Substitutions in a nanobody against a CPCC domain protein

The nanobody covered a surface made largely of loops on a cysteine-rich CPCC domain-containing protein from Bacteroidota. The site combined an acidic stretch, a hydrophobic patch and part of a helix. All structures and changes in binding described here were computed, and none was measured.

Target sequence: MDKTNKTKCACCGFLTLDIDVISDICPVCFWQKDFYQEEHIDDSGGPNLVSLREARENFKSFGAIEERFVNLVRPPKKDEIKE

Starting nanobody: EVQLVESGGGVVQPGGSLRLSCAASGFTFKDYFMHWVRQAPGKGPEWVSSISRRTGIELYADSVKGRFTISRDNSKNTLYLQMNSLRPEDTALYYCARTKNLYLELLEQLEGFDYSSQGTLVTVSS

The predicted pose of the binder on its target:
Amino acid sequence: MDKTNKTKCACCGFLTLDIDVISDICPVCFWQKDFYQEEHIDDSGGPNLVSLREARENFKSFGAIEERFVNLVRPPKKDEIKE
Amino acid sequence: EVQLVESGGGVVQPGGSLRLSCAASGFTFKDYFMHWVRQAPGKGPEWVSSISRRTGIELYADSVKGRFTISRDNSKNTLYLQMNSLRPEDTALYYCARTKNLYLELLEQLEGFDYSSQGTLVTVSS
């Protein structure tokens, strides 16, 4: 990522996470980056109570990985959207 | 050696404000979730607030929501807590803590928190 040193969130697909971060919470969807859950998309046993598959479905439906987080997230910024 | 050093406590009247700082050293500060925890006299520890590593997500206990603001400056390895509209029940020893991951359902249980040993005392009294 030569422009911003950002990488895509596995849930929402926007460039919200530092490329060199082990984990963080996406400000657009509230997905916490986690290697295990991202490799095992049906598993809910990580830092996120929902699986990645469920989180993606929820994001499409109401804009966050879980309804309780809809007021804690924001829309993607222009530089977080791929060109 | 991991160090977390709190400061900014003091005695203040109800309705007053204080800003707490937590200076971190001995680890890569920007790679940790950071938290404020407090312990009132005669009570167990209570989670107050958390902040994400780099993405600016802030979480608050219901008892402080709207009155306290957590922030961090990763260039200075410092965590902050701005406390406004202070009440007598906010009297406590305040600690900063770090975690590798953030498990939202476990925040109030304080599981996995790496605490400082000293804390900073806030006393709210008339």

Residues were numbered sequentially along each chain, without antibody conventions. Each candidate carried substitutions in the binder and was compared with the baseline, the best design up to that point.

1. F to W at position 33 was combined with N to D at position 101. F33 lay against target I25, while N101 had no stable partner. Predicted affinity fell. W33 still met I25, but binder R53 lost its packing against target D24, possibly because the larger ring disturbed the local fit.

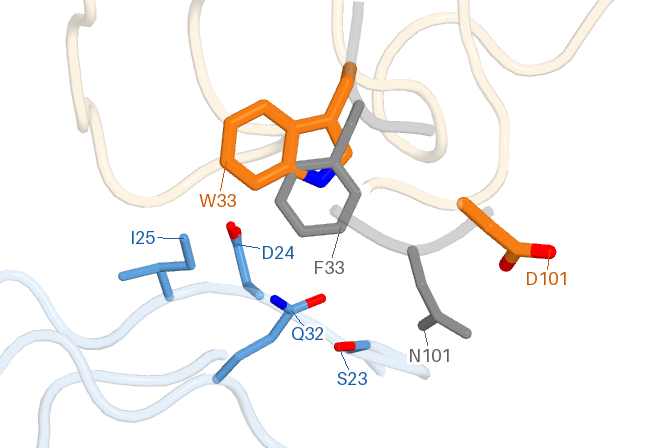
F to W at position 33 and N to D at position 101 near target I25 and Q32, with old side chains gray, new ones orange and target residues blue. The close-ups each come from a single predicted structure, whose polar contacts are dashed; some don't hold up in repeat predictions, and the text doesn't count them.

2. S to K at position 52 accompanied L to Y at position 59. S52 grazed target D24, and L59 rested on target F30. The candidate underperformed badly in silico. It could not be placed reliably on the target, and either larger side chain may have crowded the interface.

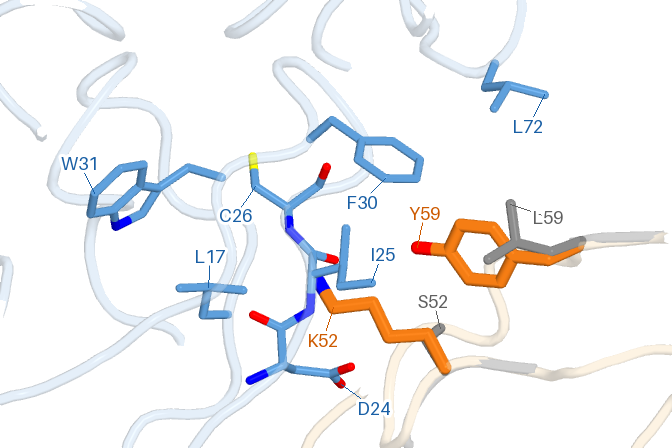
S to K at position 52 and L to Y at position 59, overlaid on the baseline pose near target D24 and F30.

3. R to K at position 53 came with L to F at position 102. R53 packed against and hydrogen-bonded to target S23 and D24, while L102 touched target I25 and made a backbone hydrogen bond to target Q32. Predicted affinity rose sharply, and this candidate became the baseline. Both new residues kept those interactions, while binder T55 lost its hydrogen bonding to D24, so the contacts did not explain the gain.

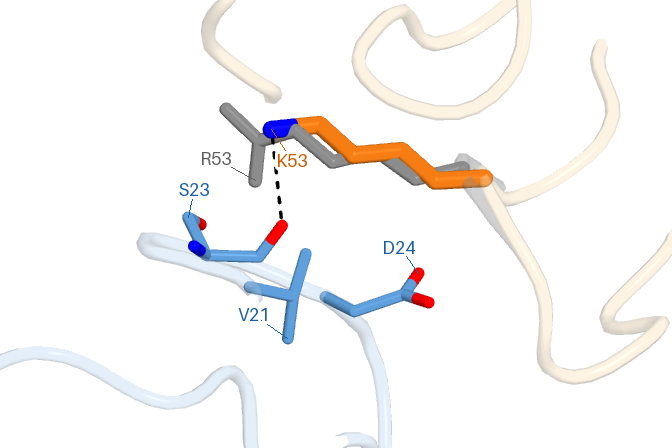
R to K at position 53 beside target S23 and D24.

4. The substitutions were F to L at position 33, S to H at position 52 and T to F at position 55. F33 contacted target I25, and S52 brushed target D24 and I25. T55 sat against target D24, I25 and P27, hydrogen-bonding to the I25 backbone. Predicted affinity fell steeply. No dependable pose emerged, perhaps because phenylalanine is bulky and lacks threonine's hydroxyl.

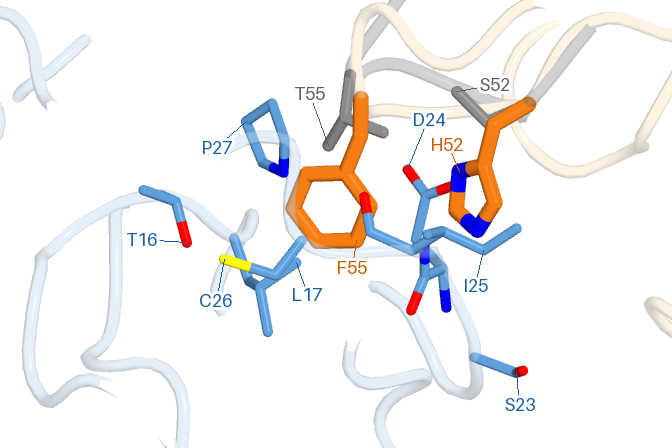
T to F at position 55 and S to H at position 52, overlaid on the baseline pose near target I25 and P27.

5. S to D at position 52 and T to D at position 55 replaced the hydroxyl side chains beside target D24 and I25. In silico, the candidate greatly underperformed the baseline. Its placement was uncertain, and the added negative charges may have been repelled by D24.

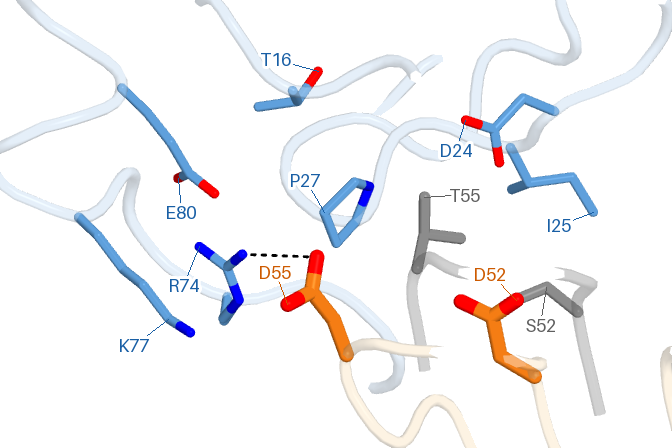
S to D at position 52 and T to D at position 55, with target D24, I25 and P27.

6. K to G at position 53 was paired with T to S at position 55. K53 engaged target S23 and D24, and T55 engaged target D24, I25 and P27. A large fall in predicted affinity followed. S55 kept the bond to I25 and added bonding to D24, but packed only against P27, and G53 scarcely reached D24. Lost packing probably outweighed the new hydrogen bonds.

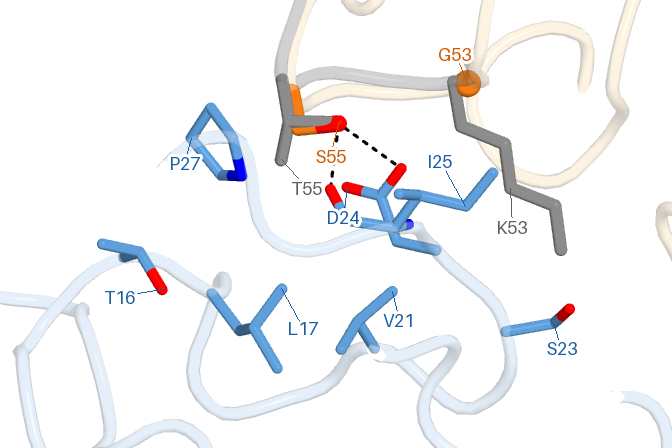
K to G at position 53 and T to S at position 55 near target S23, D24 and I25.

7. This candidate carried F to P at position 33, S to R at position 52 and R to Y at position 54. F33 and S52 bordered target I25, while R54 formed salt bridges with target D18 and D20. It underperformed by a wide margin in silico. No convincing complex was modelled, which could reflect lost charge pairing, crowding or backbone strain from proline.

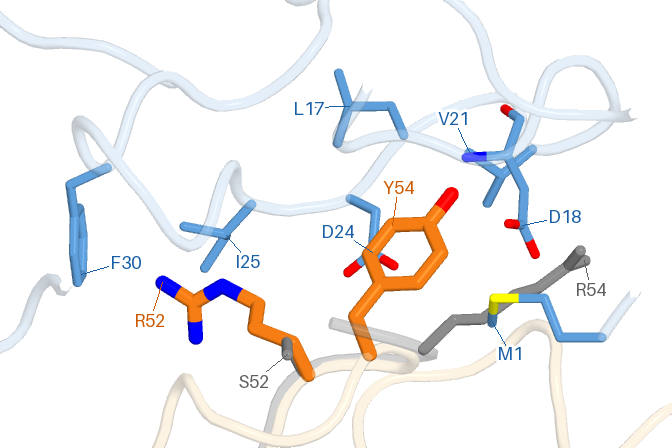
R to Y at position 54 and S to R at position 52, overlaid on the baseline pose near target D18 and D24.

8. I to V at position 57 was tested with Y to R at position 103. I57 covered target I25, P27 and F30, and Y103 leaned on target P47. Predicted affinity rose, making this the baseline. Both positions kept their partners. Binder L59 gained target L72 and binder F102 gained F30, although packing on target F69 and L49 loosened. The smaller valine may have let its neighbours settle onto the hydrophobic patch.

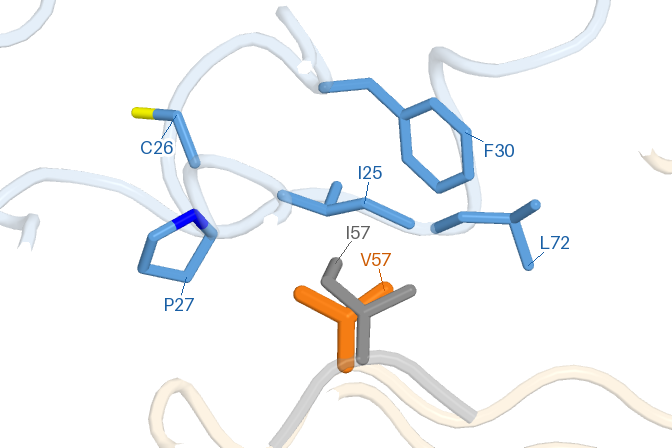
I to V at position 57 beside target I25, P27 and F30.

9. T to V at position 55 joined E to D at position 105. T55 hydrogen-bonded to the target I25 backbone, and E105 formed a salt bridge with target R68. Predicted affinity fell markedly. V55 packed against target L17, D24 and P27, but both polar interactions disappeared, probably because valine has no hydroxyl and aspartate has a shorter reach.

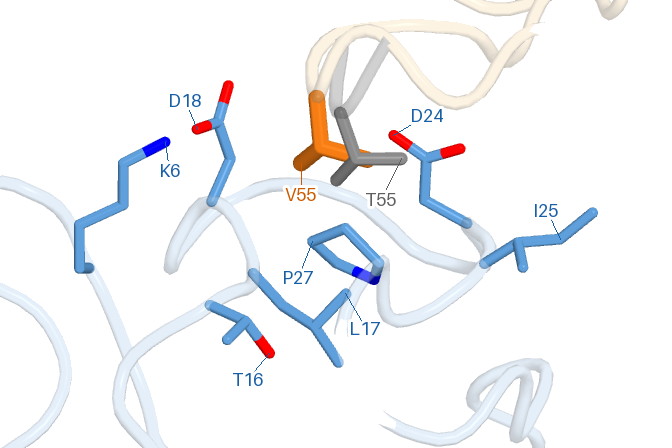
T to V at position 55 near target L17, D24, I25 and P27.

10. K to G at position 53 and T to S at position 55 were applied to the updated baseline, where the old residues lined target S23 to I25 and P27. The candidate strongly underperformed in silico. G53 again lost the bonding to S23 and D24, and glycine may also have made the loop too flexible.

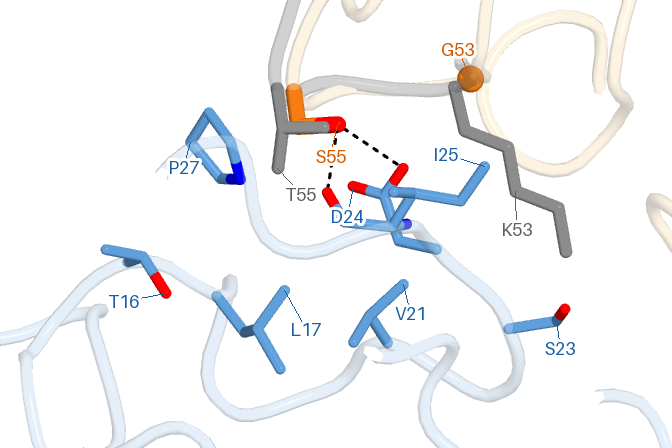
K to G at position 53 and T to S at position 55 near target S23, D24 and P27.

11. R to Q at position 54 came with E to R at position 58 and K to P at position 100. R54 paired with target D18 and D20, whereas E58 and K100 only skimmed target L72 and S23, respectively. Predicted affinity fell. Q54 hydrogen-bonded to D18 but, being neutral, could not keep the salt bridges, a likely source of the loss.

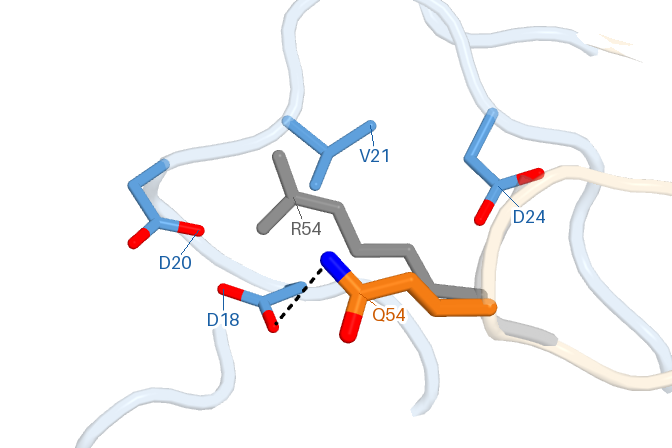
R to Q at position 54 beside target D18 and D20.

12. K to R at position 53 and F to L at position 102 restored starting residues. K53 contacted target S23 and D24, and F102 contacted target I25, F30 and Q32. The fall in predicted affinity was large. R53 lacked lysine's bond to the S23 side chain and L102 did not reach F30, and either loss could have mattered.

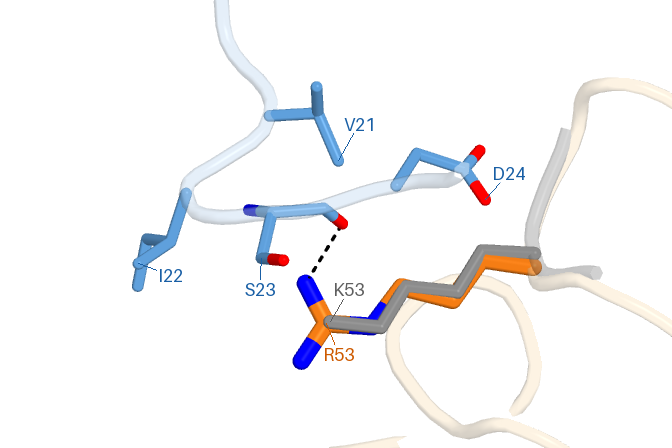
K to R at position 53 beside target S23 and D24.

13. V to I at position 57 and R to Y at position 103 were combined with L to G at position 110. V57 touched target I25, P27 and F30, R103 touched target P47, and L110 had no lasting contact. Predicted affinity was essentially unchanged, and the baseline stayed. Binder F102 lost F30 while packing on target F69 and L49 returned, suggesting offsetting effects.

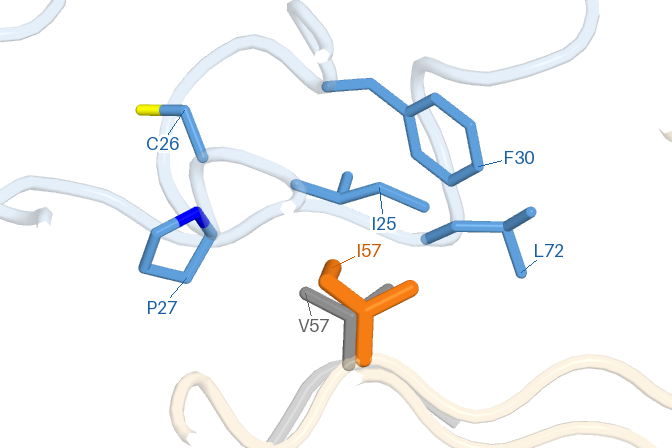
V to I at position 57 beside target I25, P27 and F30.

14. The substitutions were F to T at position 33, L to E at position 104 and E to Q at position 105. F33 met target I25, L104 lightly touched target R68 and F69, and E105 paired with R68. The candidate underperformed severely in silico. Its pose was unresolved, plausibly because hydrophobic surface and an established salt bridge were removed together.

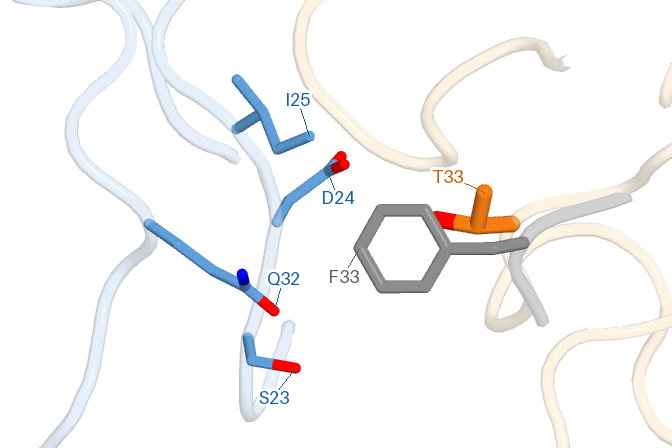
F to T at position 33, overlaid on the baseline pose near target I25 and Q32.

15. R to W at position 54 accompanied R to Q at position 103. R54 bridged target D18 and D20, and R103 lay on target P47. Predicted affinity fell sharply. W54 spread onto target K6 and L17 but formed no salt bridges, and Q103 left P47. The extra packing apparently could not make up for these losses.

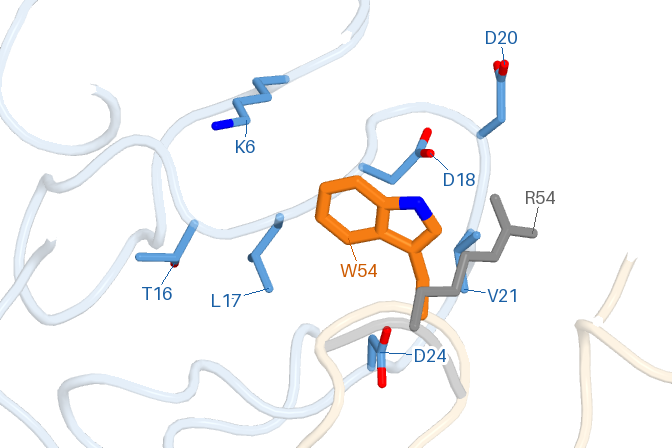
R to W at position 54 near target K6, L17, D18 and D20.

16. This candidate combined E to T at position 58, N to L at position 101 and L to G at position 110. E58 grazed target L72, N101 grazed target S23 and Q32, and L110 had no stable partner. It outperformed the baseline in silico and replaced it. The new residues remained peripheral, but binder F33 gained packing on target D24 and Q32 as binder T55 lost it on D24. The benefit may therefore have been indirect.

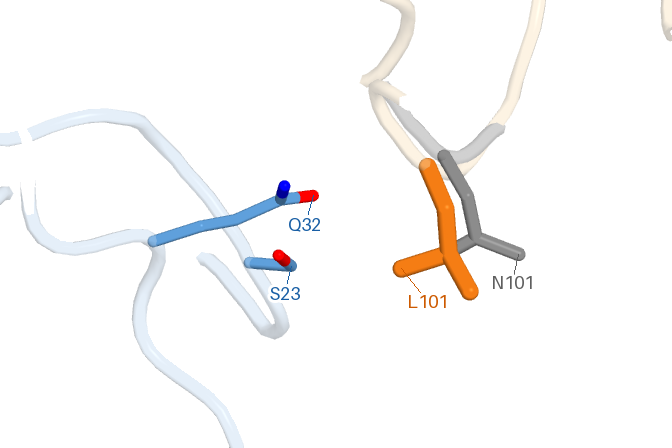
N to L at position 101 near target S23 and Q32.

17. T to P at position 58 was paired with R to Q at position 103. T58 brushed target L72, and R103 rested against target P47. Predicted affinity fell. Neither new residue held a stable contact, and the loss of P47 may have contributed, as in candidate 15.

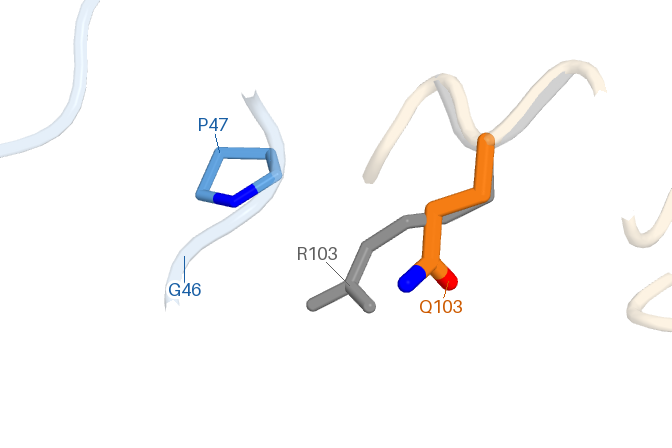
R to Q at position 103 near target G46 and P47.

Candidate 16 was the best design overall, with a confidently modelled interface and predicted affinity far above that of the start. It carried forward K53, V57, T58, L101, F102, R103 and G110.

Final nanobody: EVQLVESGGGVVQPGGSLRLSCAASGFTFKDYFMHWVRQAPGKGPEWVSSISKRTGVTLYADSVKGRFTISRDNSKNTLYLQMNSLRPEDTALYYCARTKLFRLELLEQGEGFDYSSQGTLVTVSS

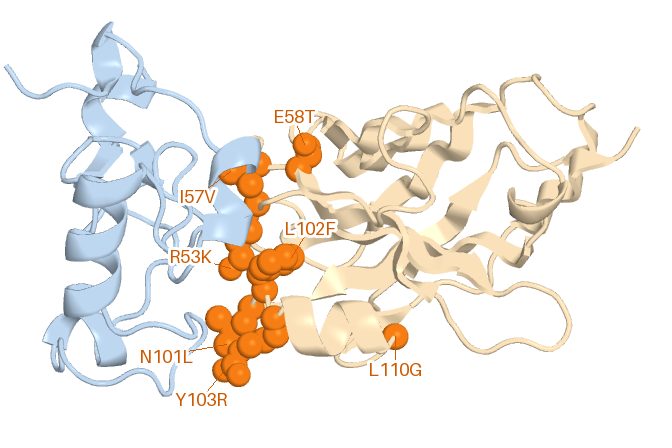
The final complex, with the target pale blue, the binder pale orange and side chains that differ from the start as orange spheres.

At the target's acidic stretch, the predictions favored positive side chains: binder R54 paired with target D18 and D20, and binder K53 against target S23 and D24. Binder position 55 was best served by threonine, which both bonded to the target I25 backbone and packed against target P27. The hydrophobic patch around target I25, F30 and L72 suited binder F33, V57, L59 and F102. Further along, the favored binder residues were arginine or tyrosine at 103 on target P47, L104 on target F69, and E105, long enough to reach target R68.

The predictions argued against bulky or charged replacements for binder S52 and T55, glycine at 53, neutral residues at 54 and glutamine at 103. Because every candidate changed more than one position, these preferences were inferred from combinations of substitutions.